# Fitting a two-helix minibinder to YvgO

The starting design was a 66-residue minibinder with two helices and a C-terminal tail, set against the stress response protein YvgO.

Target sequence: MSIPTPLNQSLNQEKPQFKTSAIDLSIGLDLLGIGNSIRDAIVQSNNRSGFVKNCMETAFYSAGQRYNVMVFNLSQGYHNGLRGVKFYGSANYHGVIYGIWVFESGQFTNQGDGGWINWAFKGWFDRNGQTVTFLKP

Starting binder: SIKEELRKIRSELLQIYIIVMDKIDEVESSKKRDEELLKILKEIKEKLHKTLKKIFDYLGGINVNQ

Co-folded model of the target and the binder:
């Protein structure tokens, strides 16, 4: 049950040959790989927490382990203070829509329930209650 | 422990880091850009980043929420 990706994600499935800035030439972000990994996470996951963890891990790995990652249940409130977002996608897992961000830094506040079924994040951060603050790697 | 105290210091420095980045955005977007202030804020941001990076590296780097 994969989410049909937004139109821009469909465009982001172009092969790694599309041109990037000089900064991007050293390490390109594999947007197709991230999208494919989300689809795989949907297929391979047996429950919500497994799906959320799989999205987080796969997004982090597919982004070269050089960016922070946030996965969040979009049915609940949040404040998005993330900076330098390199990839955003959404996934429907059995009727629950999740956002997946790959980004540089910033701050994110969960205004709803916690736990692995609602959010997961990986990278360089401190957590203070329901607010997570990220350092650019 | 020393690591626990460093995590507290890291938390405080990260909060300052966000404040400095927010202030840089504010100054950069103003019609009458204060270039002297902007230069100072960017220097502070770079020093914070280098210090925070060292603290993260000492504490094991990558984290996962659990």
């Amino acid at each position: 049950m994969s989410i049909p990706t937004p139109l821009n994600q469909s465009l982001n499935q172009e092969k790694p040959q599309f041109k990037t800035s000089a900064i991007d030439l050293s390490i390109g972000l594999d947007l197709l790989g991230i999208g494919n990994s989300i689809r795989d996470a949907i297929v391979q996951s047996n429950n919500r927490s497994g799906f959320v963890k799989n999205c987080m891990e796969t997004a982090f790995y597919s982004a070269g382990q050089r960016y922070n990652v946030m996965v969040f249940n979009l049915s609940q409130g949040y404040h998005n203070g993330l900076r330098g977002v390199k990839f955003y996608g959404s996934a429907n897992y059995h009727g629950v829509i999740y956002g997946i961000w790959v980004f540089e830094s910033g701050q994110f506040t969960n205004q709803g329930d916690g736990g692995w079924i609602n959010w997961a994040f990986k990278g360089w951060f401190d957590r203070n209650g329901q607010t997570v603050t990220f350092l650019k790697p | 422990s020393i690591k626990e105290e460093l995590r507290k210091i890291r938390s405080e420095l990260l909060q300052i880091y966000i404040i400095v980045m927010d202030k840089i955005d504010e100054v950069e977007s103003s019609k009458k850009r204060d270039e002297e202030l902007l230069k100072i804020l960017k220097e502070i941001k770079e020093k914070l980043h280098k210090t925070l990076k060292k603290i993260f590296d000492y504490l094991g780097g990558i984290n996962v929420n659990q």

Helix 1 ran from the target's Asp126 across to its Arg83, and both helices covered target Leu135. The tail lay along the target strand containing Phe121 and Trp124. Every structure and effect here was computed, with outcomes based on how a model rated the interface; nothing was measured.

## Helix 2 and the tail

The first step was M21W+F56V. Binder Met21 had touched target Arg83, while binder Phe56 rested on the target's Trp124, Phe125 and Leu135. From what the model said, the pair likely diminished binding greatly. No reliable bound arrangement emerged. Valine may have left the hydrophobic patch underfilled, or tryptophan may have been too bulky.

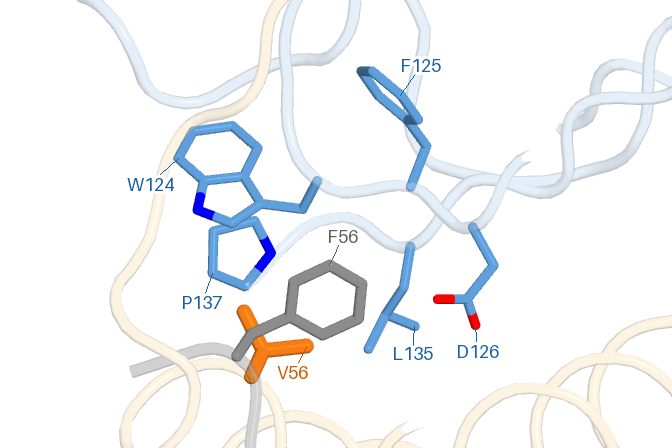
F56V near target Trp124, Phe125 and Leu135, with the old side chain gray, the new one orange and target residues blue. In every panel, a dashed line is a polar contact in that particular model; the text follows the consensus of the predictions, so the two can differ.

K53R+F56Y changed the same phenylalanine and binder Lys53, which lay against target Pro137. If tested, this variant was expected to come out far behind the current lead, still the starting design. Arginine added contact with target Leu135, and tyrosine kept the ring's packing while hydrogen bonding to target Phe125 and Asp126. Those bonds may not have repaid the cost of burying a hydroxyl.

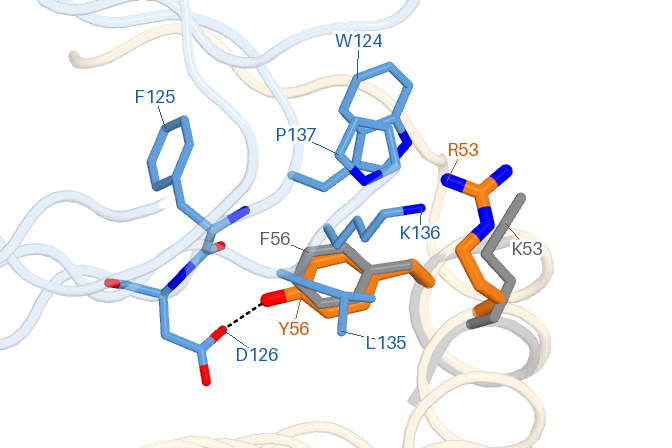
F56Y+K53R beside target Trp124, Phe125, Asp126, Leu135 and Pro137.

N63R+N65G altered the tail. Binder Asn63 had hydrogen bonded to the target backbone at Gly123 and Phe125. Binder Asn65 did so at Trp119 and Phe121, and also touched target Trp116 and Ala120. The variant was predicted to be better able to bind, and became the current lead. Arginine preserved its predecessor's contacts, glycine kept only the backbone pairing with Phe121, and binder Gln66 gained a backbone hydrogen bond to target Arg127. Glycine's flexibility may have helped the tail settle, or arginine may have suited the nearby acidic Asp126.

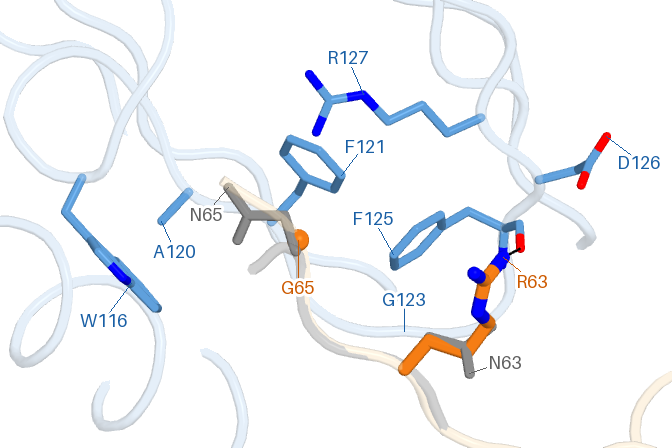
N65G+N63R along target Trp116, Phe121, Gly123, Phe125 and Arg127.

Next came H49F+I62E. Binder His49 had touched target Leu135 and Lys136, hydrogen bonding to the latter's backbone; binder Ile62 sat against target Phe60, Lys122 and Trp124. The forecast was a large loss of affinity. Phenylalanine reached target Pro137 but gave up Lys136, while glutamate put a charge against Phe60 and Trp124, plausibly a poor match for those rings.

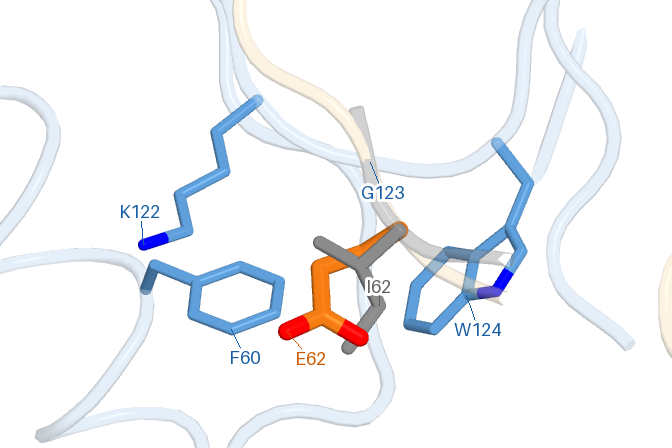
I62E among target Phe60, Lys122, Gly123 and Trp124.

F56Y+Q66E revisited the binder's Phe56, on its hydrophobic patch, along with Gln66, which touched target Trp116 and Arg127. According to the model, binding likely weakened sharply. Glutamate kept glutamine's contacts, and tyrosine again bonded to the target backbone at Phe125 and Asp126. Having appeared in two poor variants, the hydroxyl was the stronger suspect.

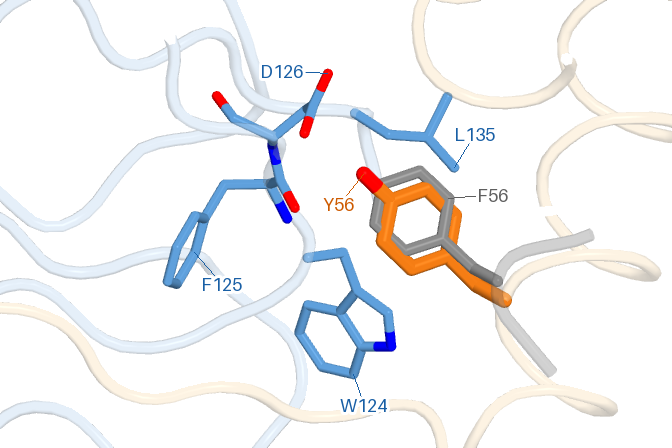
F56Y against target Trp124, Phe125, Asp126 and Leu135.

## Along helix 1

In D25N+K53R, binder Asp25 had formed a salt bridge with target Arg83, and binder Lys53 had touched target Leu135 and Pro137. In a test, the variant was expected to trail the current lead. Asparagine found no stable partner and arginine kept only Leu135, although binder Met21 picked up target Ser105. Losing the charge pair was a plausible cause, but arginine could have contributed.

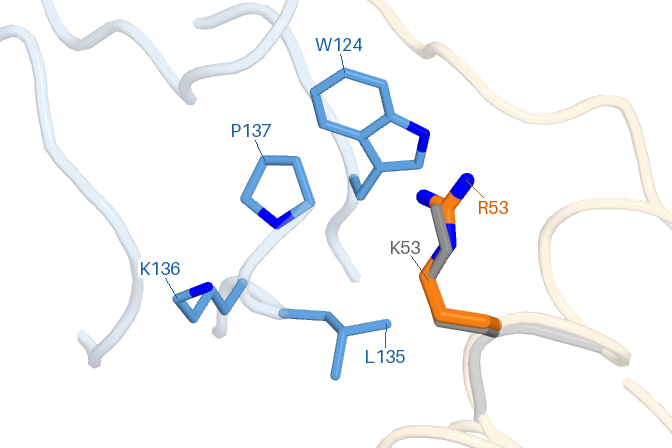
K53R near target Trp124, Leu135, Lys136 and Pro137.

L14Y+Q66M replaced binder Leu14, nestled against target Asp126, Thr133 and Leu135, and binder Gln66, beside target Trp116 and Arg127. The model suggested a binder far less able to hold its target, and could not place it with confidence. Tyrosine may have been too large for leucine's space, though no contacts were available to check this.

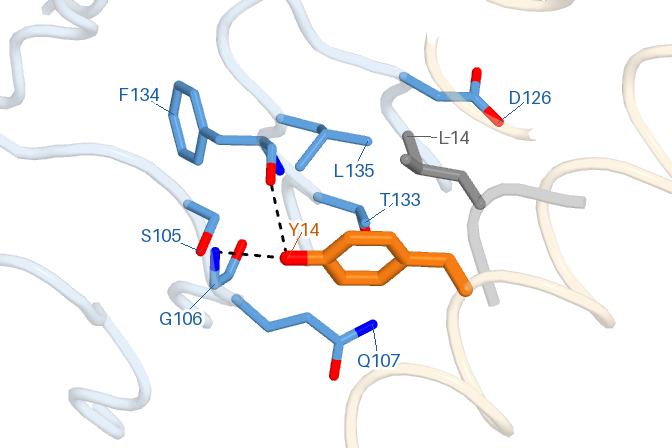
L14Y near target Asp126, Thr133 and Leu135.

L14A+M21I changed that leucine again, plus the binder methionine on target Arg83. Affinity was predicted to fall steeply. Isoleucine still touched Arg83, but alanine reached only target Thr133, and binder Lys53 slipped off target Leu135. The smaller side chain probably left a gap in the interface.

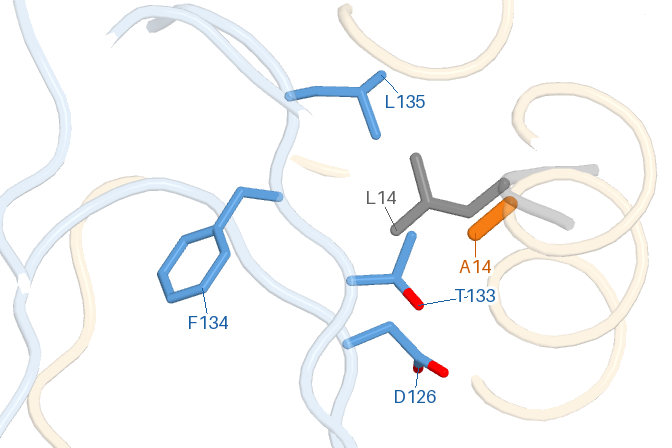
L14A facing target Asp126, Thr133 and Leu135.

R10N+F56G involved binder Arg10, salt-bridged to target Asp126, and binder Phe56, on target Trp124, Phe125 and Leu135. By the model's account, it likely cut binding severely. Neither new residue held a lasting contact, and binder His49 and Lys53 lost some of theirs. A charge pair and a packed ring had gone together, and glycine may also have loosened the helix.

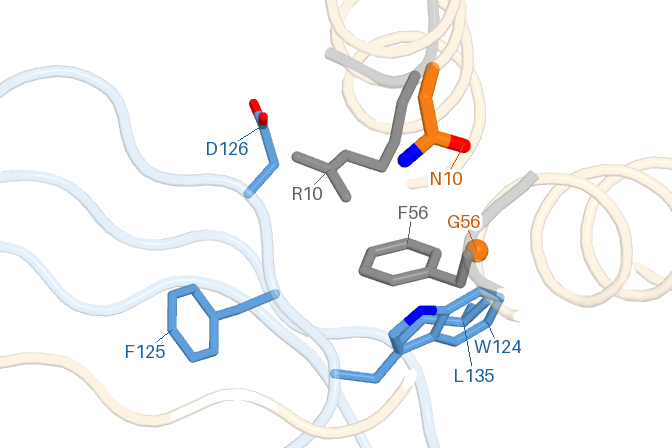
F56G+R10N opposite target Trp124, Phe125, Asp126 and Leu135.

The following step was S11D+R63K. Binder Ser11 had hydrogen bonded to target Asp126, and binder Arg63 to the target backbone at Gly123 and Phe125. If tested, it was expected to fall well short of the current lead. Lysine kept arginine's contacts, but aspartate placed a negative charge beside Asp126, and binder His49 and Lys53 again lost contacts. Repulsion seemed the likeliest explanation.

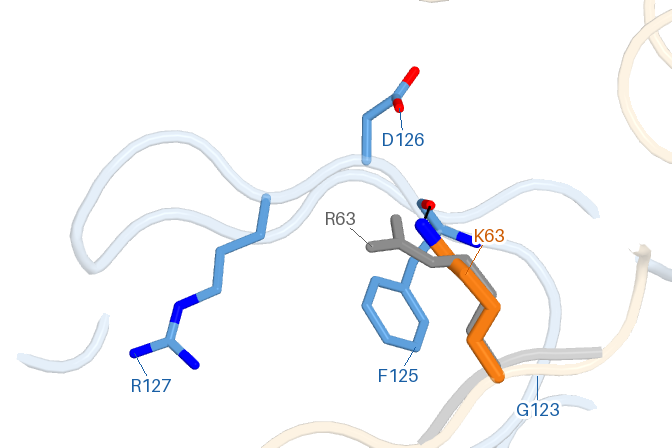
R63K beside target Gly123, Phe125 and Asp126.

S11K+M21L changed the same serine next to target Asp126, and the binder methionine on target Arg83. This variant was predicted to bind better, and took over as the current lead. Lysine formed a salt bridge with Asp126 and hydrogen bonded to the backbone of target Arg127. Leucine stayed on Arg83, while binder Leu14 gained target Phe125. Opposite charges offered a natural explanation, though leucine's share could not be separated.

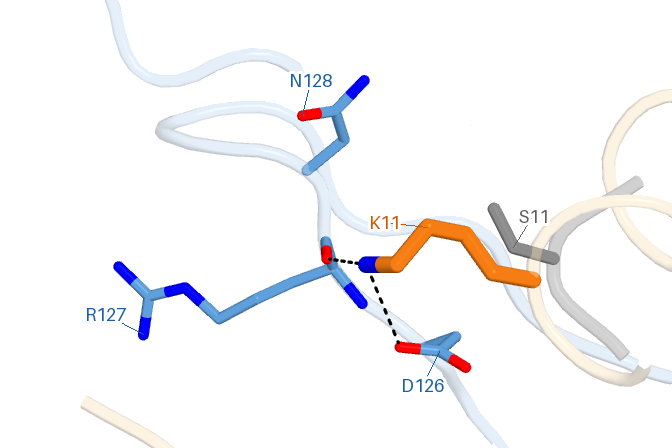
S11K next to target Asp126, Arg127 and Asn128.

## The tail and its aromatic neighbors

I62V+V64K replaced binder Ile62, on target Phe60, Lys122 and Trp124, and binder Val64, on target Met56 and Lys122. Predicted affinity stayed about the same, so the current lead stood. Valine kept isoleucine's partners and added target Gly123. The new lysine made a salt bridge with target Glu57, but binder Lys11 lost its own with target Asp126, perhaps cancelling any benefit.

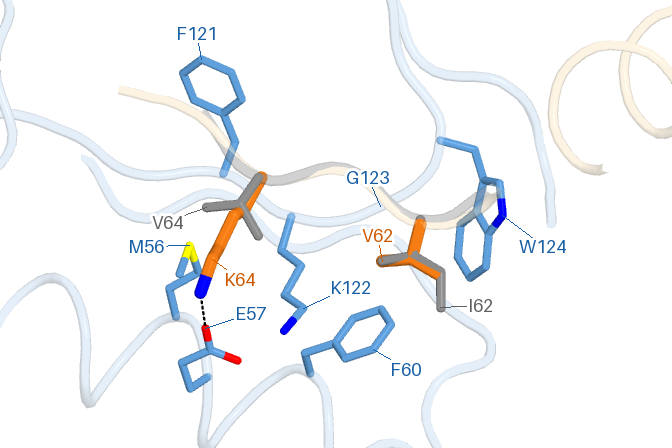
V64K+I62V among target Met56, Glu57, Phe60, Lys122 and Trp124.

I62V+Q66E paired the same isoleucine replacement with one at binder Gln66, then touching target Gly115, Trp116 and Arg127. From what the model said, it likely had little effect on binding, and it was not kept. Valine packed as in the previous step, and glutamate lost only Gly115. This tolerance of Q66E pointed further toward tyrosine as the problem in F56Y+Q66E.

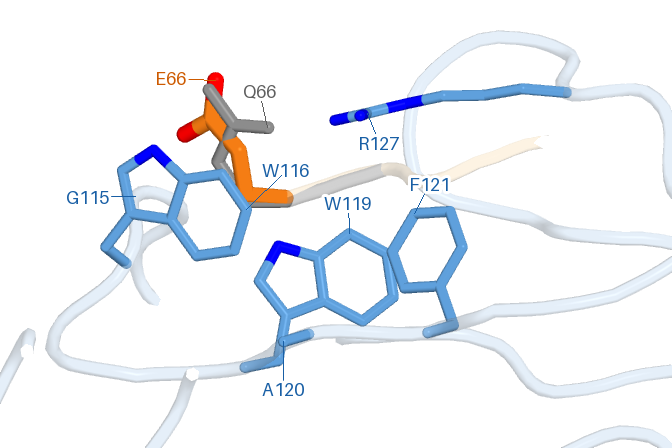
Q66E near target Gly115, Trp116 and Arg127.

H49E+I62P changed binder His49, which touched target Leu135 and bonded to the Lys136 backbone, and binder Ile62, on target Phe60, Lys122 and Trp124. In a test, it was expected to come out ahead, and it became the current lead. Glutamate lay against Leu135 and Lys136; proline traded Lys122 for target Gly123. Binder Tyr17 gained a hydrogen bond to the Lys136 backbone and binder Lys53 shifted from Leu135 to Trp124, although binder Lys11 lost its salt bridge and binder Gln15 its bond to target Gln107. Proline may have stiffened the tail while remaining nonpolar, and glutamate may have suited the positive Lys136.

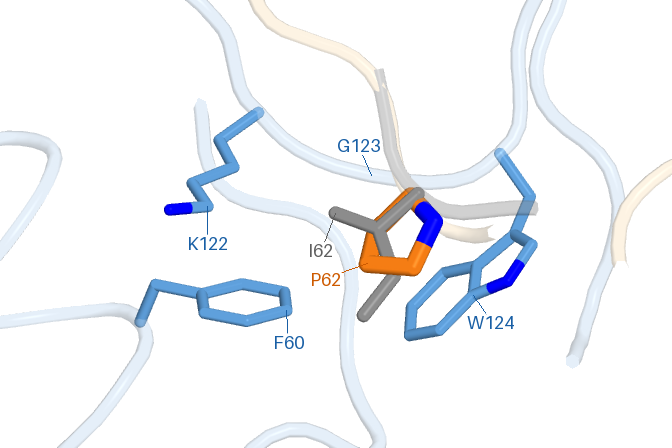
I62P against target Phe60, Gly123 and Trp124.

## Around target Thr133 and Asp126

I18D+R63F replaced binder Ile18, on target Gly106, Gln107 and Thr133, and binder Arg63, which by then supplemented its backbone bonds with a salt bridge to target Asp126. The variant was predicted to be much less able to bind. Aspartate paired with target Arg83 but left Gly106 and Thr133. Phenylalanine lost the salt bridge and the hydrogen bond to target Phe125. Although binder Lys11 regained its Asp126 bridge, the new charge pairs apparently could not offset these losses.

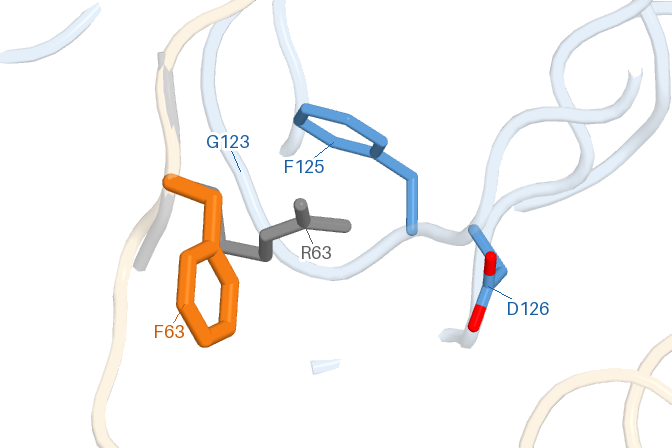
R63F beside target Gly123, Phe125 and Asp126.

In L14A+E49Q, binder Leu14 had touched target Phe125, Asp126, Thr133 and Leu135, and binder Glu49 had touched target Leu135 and Lys136. A large drop in affinity was predicted. Alanine kept only Leu135 and glutamine only Lys136, while binder Gln15, Lys53 and Arg63 also lost contacts. A gap at position 14 again seemed likely, possibly compounded by the lost charge at 49.

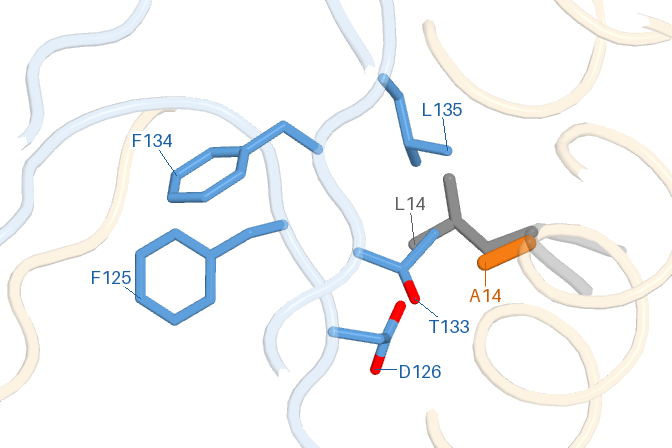
L14A near target Phe125, Asp126, Thr133 and Leu135.

## The whole interface

The best design carried S11K+M21L+H49E+I62P+N63R+N65G. It had a confidently modelled interface and was predicted to bind far better than the starting design.

Final binder: SIKEELRKIRKELLQIYIIVLDKIDEVESSKKRDEELLKILKEIKEKLEKTLKKIFDYLGGPRVGQ

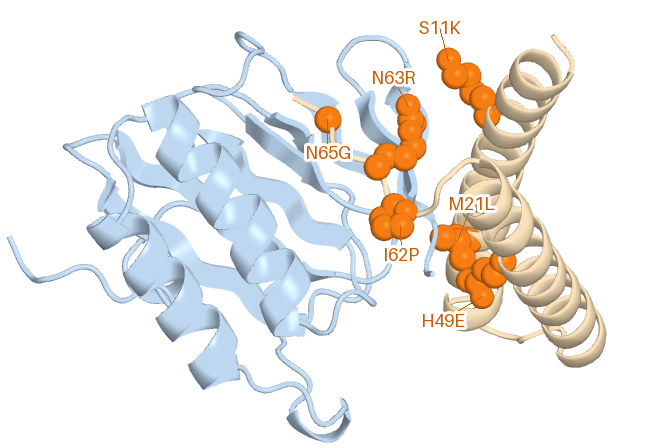
The final complex, with the target pale blue, the binder pale orange and side chains that differ from the start as orange spheres.

Because replacements came in pairs, lessons about single positions remained inferences. The predictions favored a well-filled hydrophobic center, with binder Leu14, Ile18 and Phe56 covering the target's Trp124, Phe125, Thr133 and Leu135. Variants that shrank these side chains or introduced tyrosine or aspartate there all fared badly.

Around that center, the predictions favored complementary charge: binder Arg10, Lys11 and Arg63 near target Asp126, binder Asp22 and Asp25 facing target Arg83, and binder Glu49 beside target Lys136. In the tail, they favored a compact nonpolar residue such as proline at 62 and backbone pairing with target Phe121 and Gly123, with glycine sufficient at 65. They argued against an acidic residue at binder position 11 or 62, and against trading away central packing for extra polar contacts.